The target was a phospholipid-binding protein from Cyanobacteriota.

Target sequence: MQSLVATGHTIRGVCYAKTNYLSQSIAALSAIPPERVGLNGEYDYYGLAKRIKTSFHGQVGREAVKQLTVKQRGSAVILSGQVDTLELLDQLVDLALHTEGTTHVEVHDVQVNVLELAQSVRVA

Starting nanobody, numbered sequentially along the chain: QLQLVESGGGLVQPGGSLRLSCEASGFDFARSNLGWYRQAPGKQRELVAYIVFVGITEYADSVKGRFTISRDNAKNTVYLQMNSLRPEDTAIYYCAKLKITKYTVTAEYWGKGTPVTVSS

All structures and binding outcomes described here were computed, and none was measured.

The first trial made Y103S in the nanobody's CDR3, where Tyr103 only grazed target Leu115. Predicted affinity rose, and the variant became the template for further mutations. Serine made only marginal contact with target Leu4 and Leu115, so the contacts did not explain the gain.

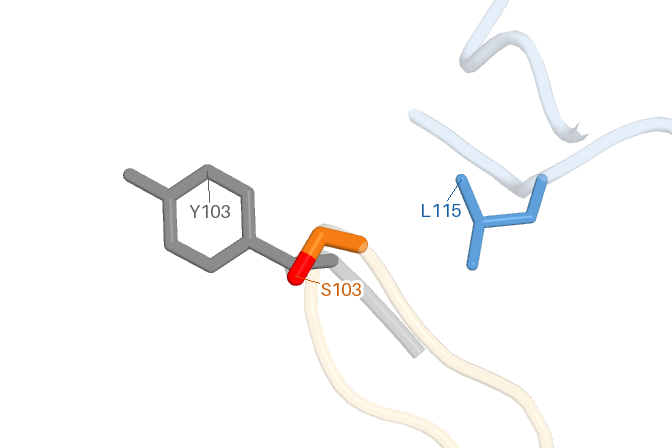
Y103S beside target Leu115, with the old side chain in gray, the new one in orange and the target in blue. Dashes in these pictures mark polar contacts in a single prediction; the text counts only contacts that most of the models share.

Trial 2 introduced Y50F+V54Y in CDR2. Tyr50 lay against target Val114 and Leu117 and hydrogen-bonded to the Leu115 backbone, while Val54 touched target Ile11 and Tyr16 and bonded to the latter through its own backbone. The calculation strongly disfavored the pair and gave no reliable pose. Either losing the hydroxyl at position 50 or crowding a ring into position 54 could have been responsible.

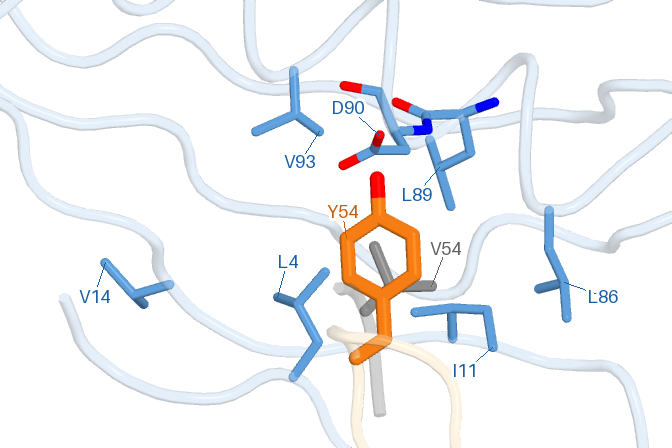
V54Y among target Ile11, Val14, Leu86 and Leu89.

Trial 3, V54E, changed only the valine beside target Ile11 and Tyr16. Predicted binding was much weaker. The nanobody could not be placed with confidence, plausibly because a carboxylate is costly to bury among largely nonpolar side chains.

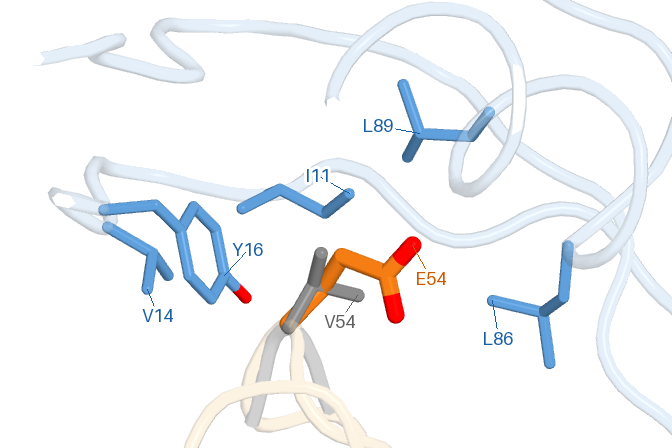
V54E laid onto the template's pose, with target Ile11, Val14, Tyr16 and Leu89.

Trial 4 was R31N+S103Y. In CDR1, Arg31 rested on target Tyr16 and formed salt bridges with Asp90 and Asp94 on a target helix; Ser103 skimmed target Leu4 and Leu115. Predicted affinity fell steeply, and no dependable pose emerged. Restoring Tyr103 merely undid the first trial, so the further damage probably came from asparagine, which lacks arginine's charge and reach.

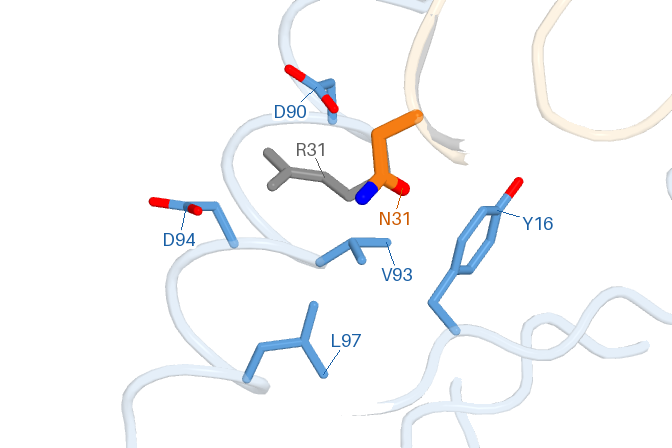
R31N overlaid on the template's pose, with target Tyr16, Asp90 and Asp94.

In trial 5, I56L+Y59G altered CDR2, where Ile56 contacted target strand residues His9, Ile11 and Val114, and Tyr59 brushed target Leu117. By the model, this variant was far less likely to bind. Its placement was uncertain. Leucine's different branching may have fitted poorly, or glycine may have loosened the nanobody's backbone.

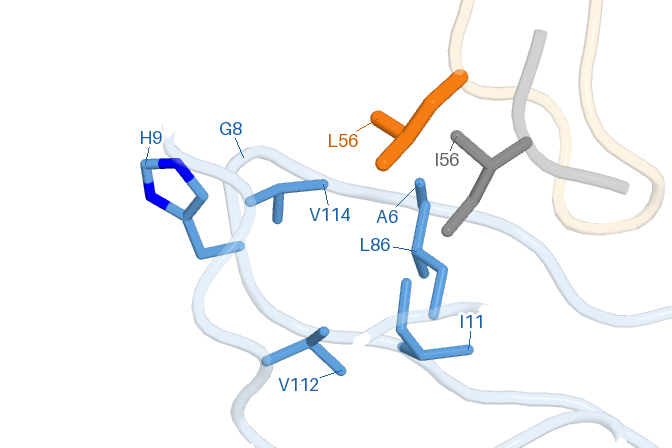
I56L with target His9, Ile11 and Val114.

Trial 6, Y50G, removed the side chain that met target Val114, Leu117 and the Leu115 backbone. The variant was predicted to bind much more weakly and had no well-defined pose. Glycine offers neither ring nor hydroxyl and adds flexibility, so the result suggested that Tyr50 was an anchor.

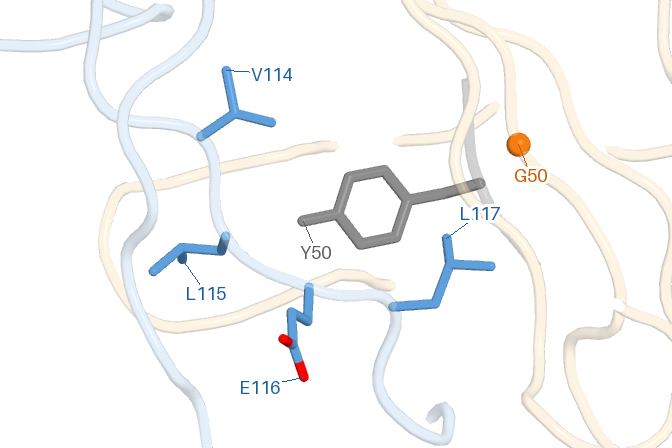
Y50G beside the target stretch from Val114 to Leu117.

Trial 7 combined V54P+E58H in CDR2. Val54 adjoined target Ile11 and Tyr16, while Glu58 hydrogen-bonded to target His9 and touched Leu115 and Glu116. The combination was heavily disfavored by the calculation, with no trustworthy pose. Proline constrains the backbone and lacks an amide hydrogen, which could have disrupted the bond to target Tyr16, though histidine may also have contributed.

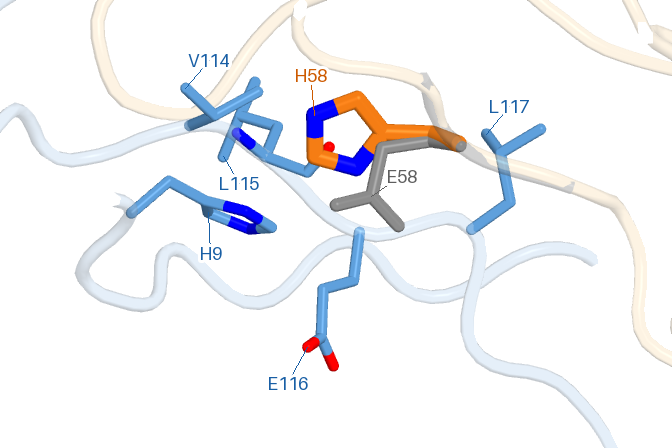
E58H laid onto the template's pose, near target His9, Leu115 and Glu116.

Trial 8 made F53Y+V54L. Both CDR2 residues touched target Tyr16 and bonded to it through their backbones; Phe53 also met target Leu89 and Asp90, and Val54 met target Ile11. Predicted affinity fell sharply, leaving the new contacts uncertain. Both mutations added bulk, perhaps more than this site could hold.

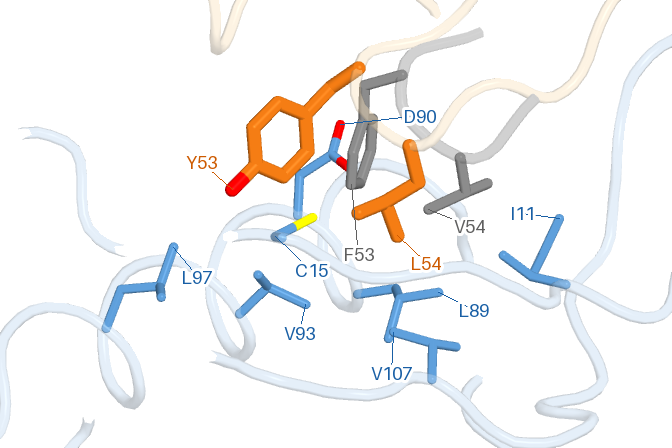
F53Y+V54L among target Ile11, Leu89, Asp90 and Val93.

In trial 9, A30Y replaced a CDR1 alanine that scarcely reached target Tyr16. The model rated binding far less likely and settled on no convincing arrangement. Alanine's faint contact did not account for this, although a large ring might have displaced the loop carrying Arg31.

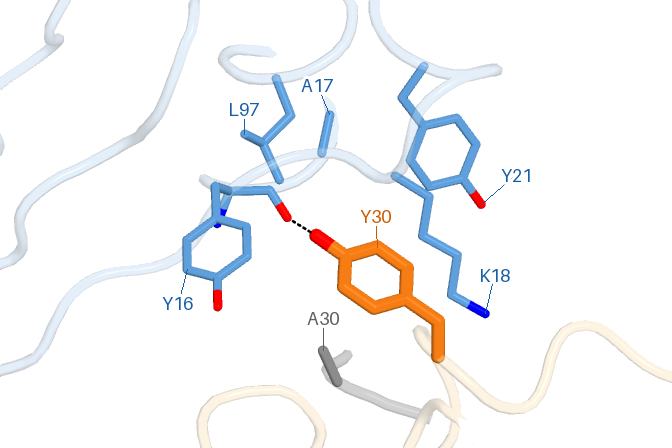
A30Y near target Tyr16, Lys18 and Tyr21.

Trial 10, S103L+V105R, changed two CDR3 residues at the fringe of target Leu4 and Leu115. Predicted binding was far weaker, and the pose was unresolved. Arginine's charge may have suited those leucines poorly, but its effect could not be separated from the added bulk at position 103.

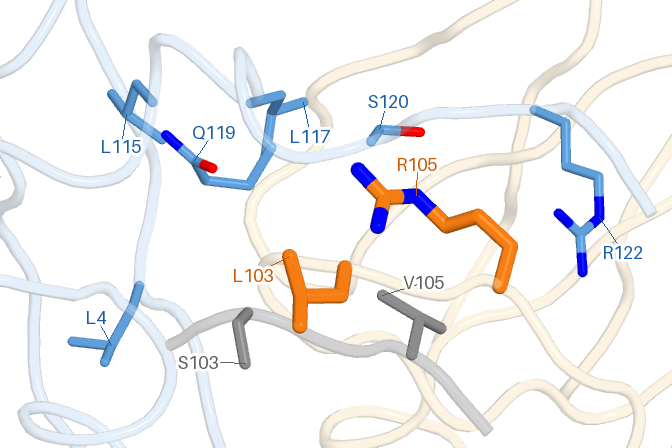
S103L+V105R with target Leu4, Leu115, Leu117 and Arg122.

Trial 11 paired E58L+V105I. Glu58 held its hydrogen bond to target His9 alongside Leu115 and Glu116, and Val105 lightly touched target Leu4 and Leu115. The calculation favored the pair, and both mutations entered the template. Leu58 lay against target Val114 and Glu116, while Ile105 made fuller contact with target Leu4 and Leu115. Elsewhere, Tyr50 gained target Glu116, Val54 lost its packing against target Tyr16, and Ile56 lost target Ile11 and Val114. Better nonpolar packing at either mutated site may have outweighed those losses.

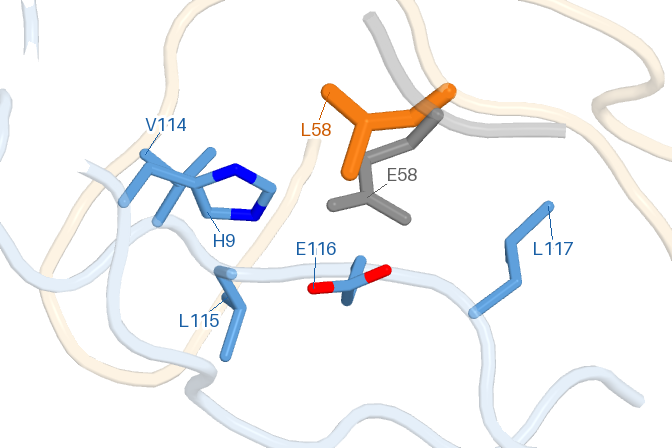
E58L beside target His9, Val114 and Glu116.

Trial 12 tested I56M, at an isoleucine that by then packed only against target His9. Predicted affinity dropped a long way. Met56 nevertheless reached target His9, Ile11 and Val114, and Phe53 gained target Cys15 and Val93. However, target Tyr16 lost both its hydrogen bond with the binder's Phe53 backbone and its packing with binder Arg31, and Tyr50 parted from target Glu116. The longer side chain may have shifted the nanobody, trading valuable interactions for lesser ones.

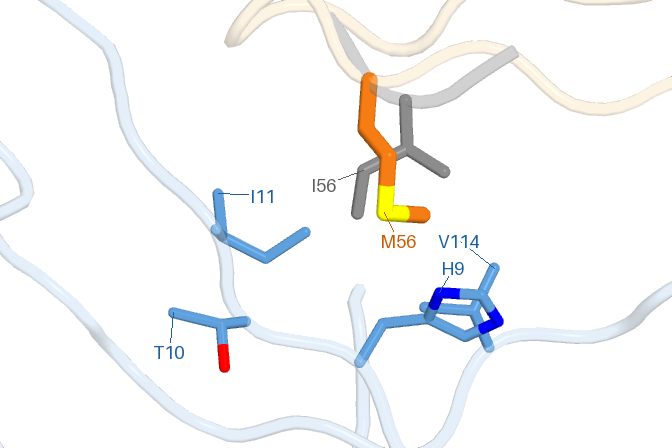
I56M with target His9, Thr10, Ile11 and Val114.

In trial 13, N33D+L58D replaced Asn33 of CDR1, which grazed target Leu86, and Leu58, which rested on target Val114 and Glu116. The variant was predicted to bind far more weakly and could not be reliably positioned. Asp58 might have been repelled by target Glu116, or Asp33 might have been poorly accommodated beside a leucine.

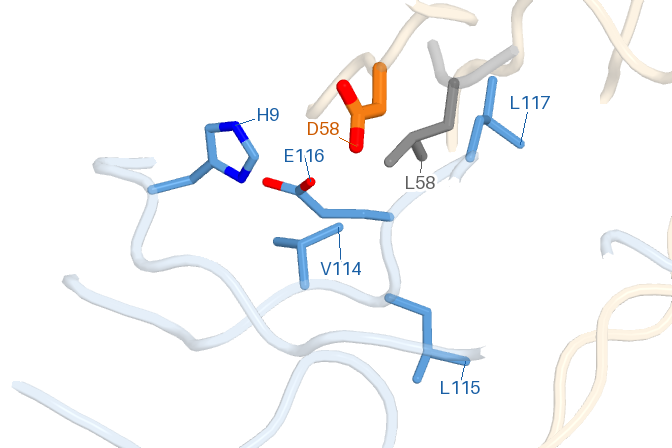
L58D near target His9, Val114 and Glu116.

Trial 14 made N33S alone, at the same asparagine bordering target Leu86. It was strongly disfavored by the calculation. Serine kept no consistent contact with the target, but so small a loss hardly explained the outcome. Asparagine may instead have supported the shape of the binding loops.

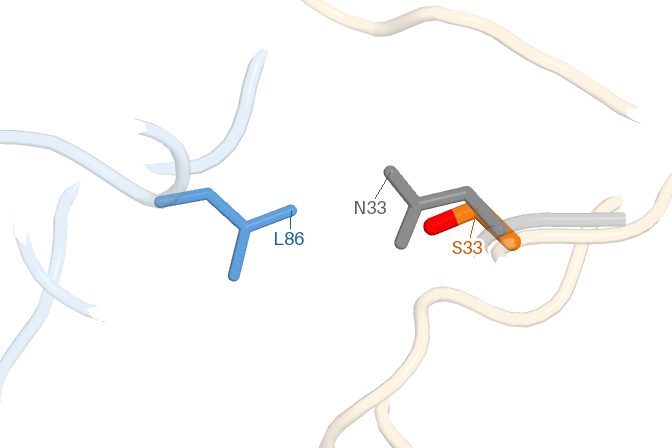
N33S beside target Leu86.

Trial 15 introduced L58S+I100V. Leu58 contacted target Val114 and Glu116, while Ile100 in CDR3 only skirted target Leu86, Glu87 and Leu115. Predicted binding was stronger, and this variant became the template. Ser58 stayed against target Glu116 and hydrogen-bonded to the Leu117 backbone, and Val100 settled onto target Leu86. Val52 also gained target Val114 and Ile56 recovered target Ile11 and Val114, although Tyr50 no longer packed against target Glu116. The new bond or closer seating by smaller side chains could have helped; neither mutation was tested alone.

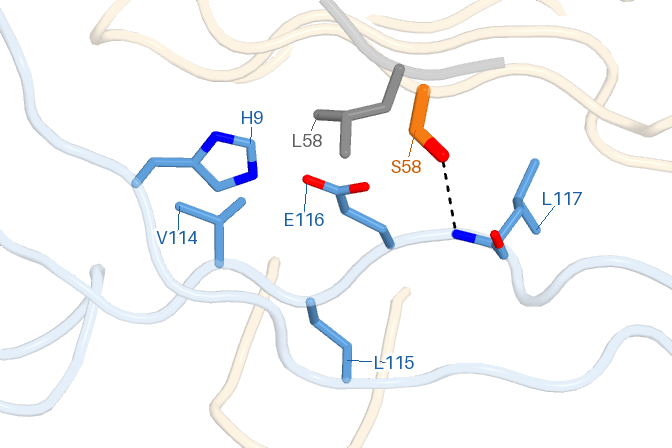
L58S with target Val114, Glu116 and Leu117.

Trial 16 was R31V+Y59L. Arg31 touched target Tyr16, formed salt bridges with target Asp90 and Asp94 and bonded to the Asp90 backbone, whereas Tyr59 just reached target Leu117. By the model, binding became much less likely. Val31 only brushed target Tyr16, Asp90, Val93 and Leu97, and Leu59 remained as peripheral as the tyrosine. Loss of the salt bridges was the likeliest cause, consistent with trial 4, though Y59L could not be excluded.

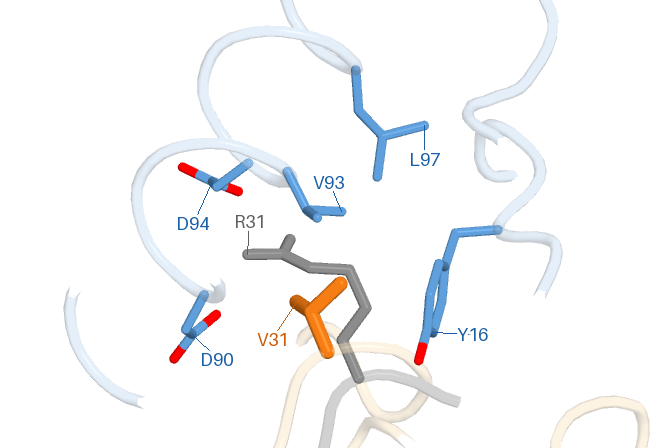
R31V with target Tyr16, Asp90, Val93 and Asp94.

The best design was the template from trial 15. It carried E58S+I100V+Y103S+V105I relative to the starting nanobody and was predicted to bind much more tightly, with a confidently modelled interface.

Final sequence: QLQLVESGGGLVQPGGSLRLSCEASGFDFARSNLGWYRQAPGKQRELVAYIVFVGITSYADSVKGRFTISRDNAKNTVYLQMNSLRPEDTAIYYCAKLKVTKSTITAEYWGKGTPVTVSS

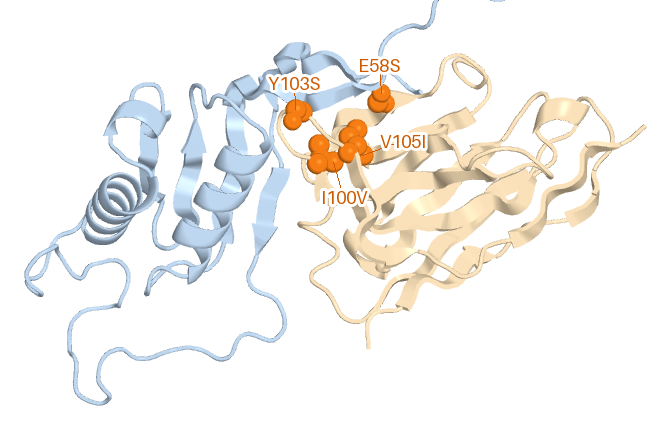
The final complex, with the target in pale blue, the nanobody in pale orange and the side chains changed from the start as orange spheres.

Overall, the predictions favored a binder that paired Arg31 with the target's acidic Asp90 and Asp94 and covered the neighboring nonpolar surface with a closely fitted CDR2. There, Tyr50 supplied a ring against target Leu117 and hydrogen bonds to the Leu115 and Glu116 backbone. Phe53 engaged target Tyr16, Leu86 and Leu89, while the compact, β-branched Val52, Val54 and Ile56 together covered target His9, Ile11, Leu86 and Val114. Framework Leu47 and Asp61 extended the interface to target Gln2, Leu117, Gln119 and Ser120.

Around that core, the calculation preferred serine to tyrosine at binder position 103. In paired mutations, it also favored a small hydrogen-bonding serine at 58 and aliphatic side chains at 100 and 105. It disfavored variants that replaced the binder's Arg31, Asn33 or Tyr50, enlarged Ala30, reshaped Ile56, or put charge, bulk or proline at 54, although several of those changes were seen only alongside another.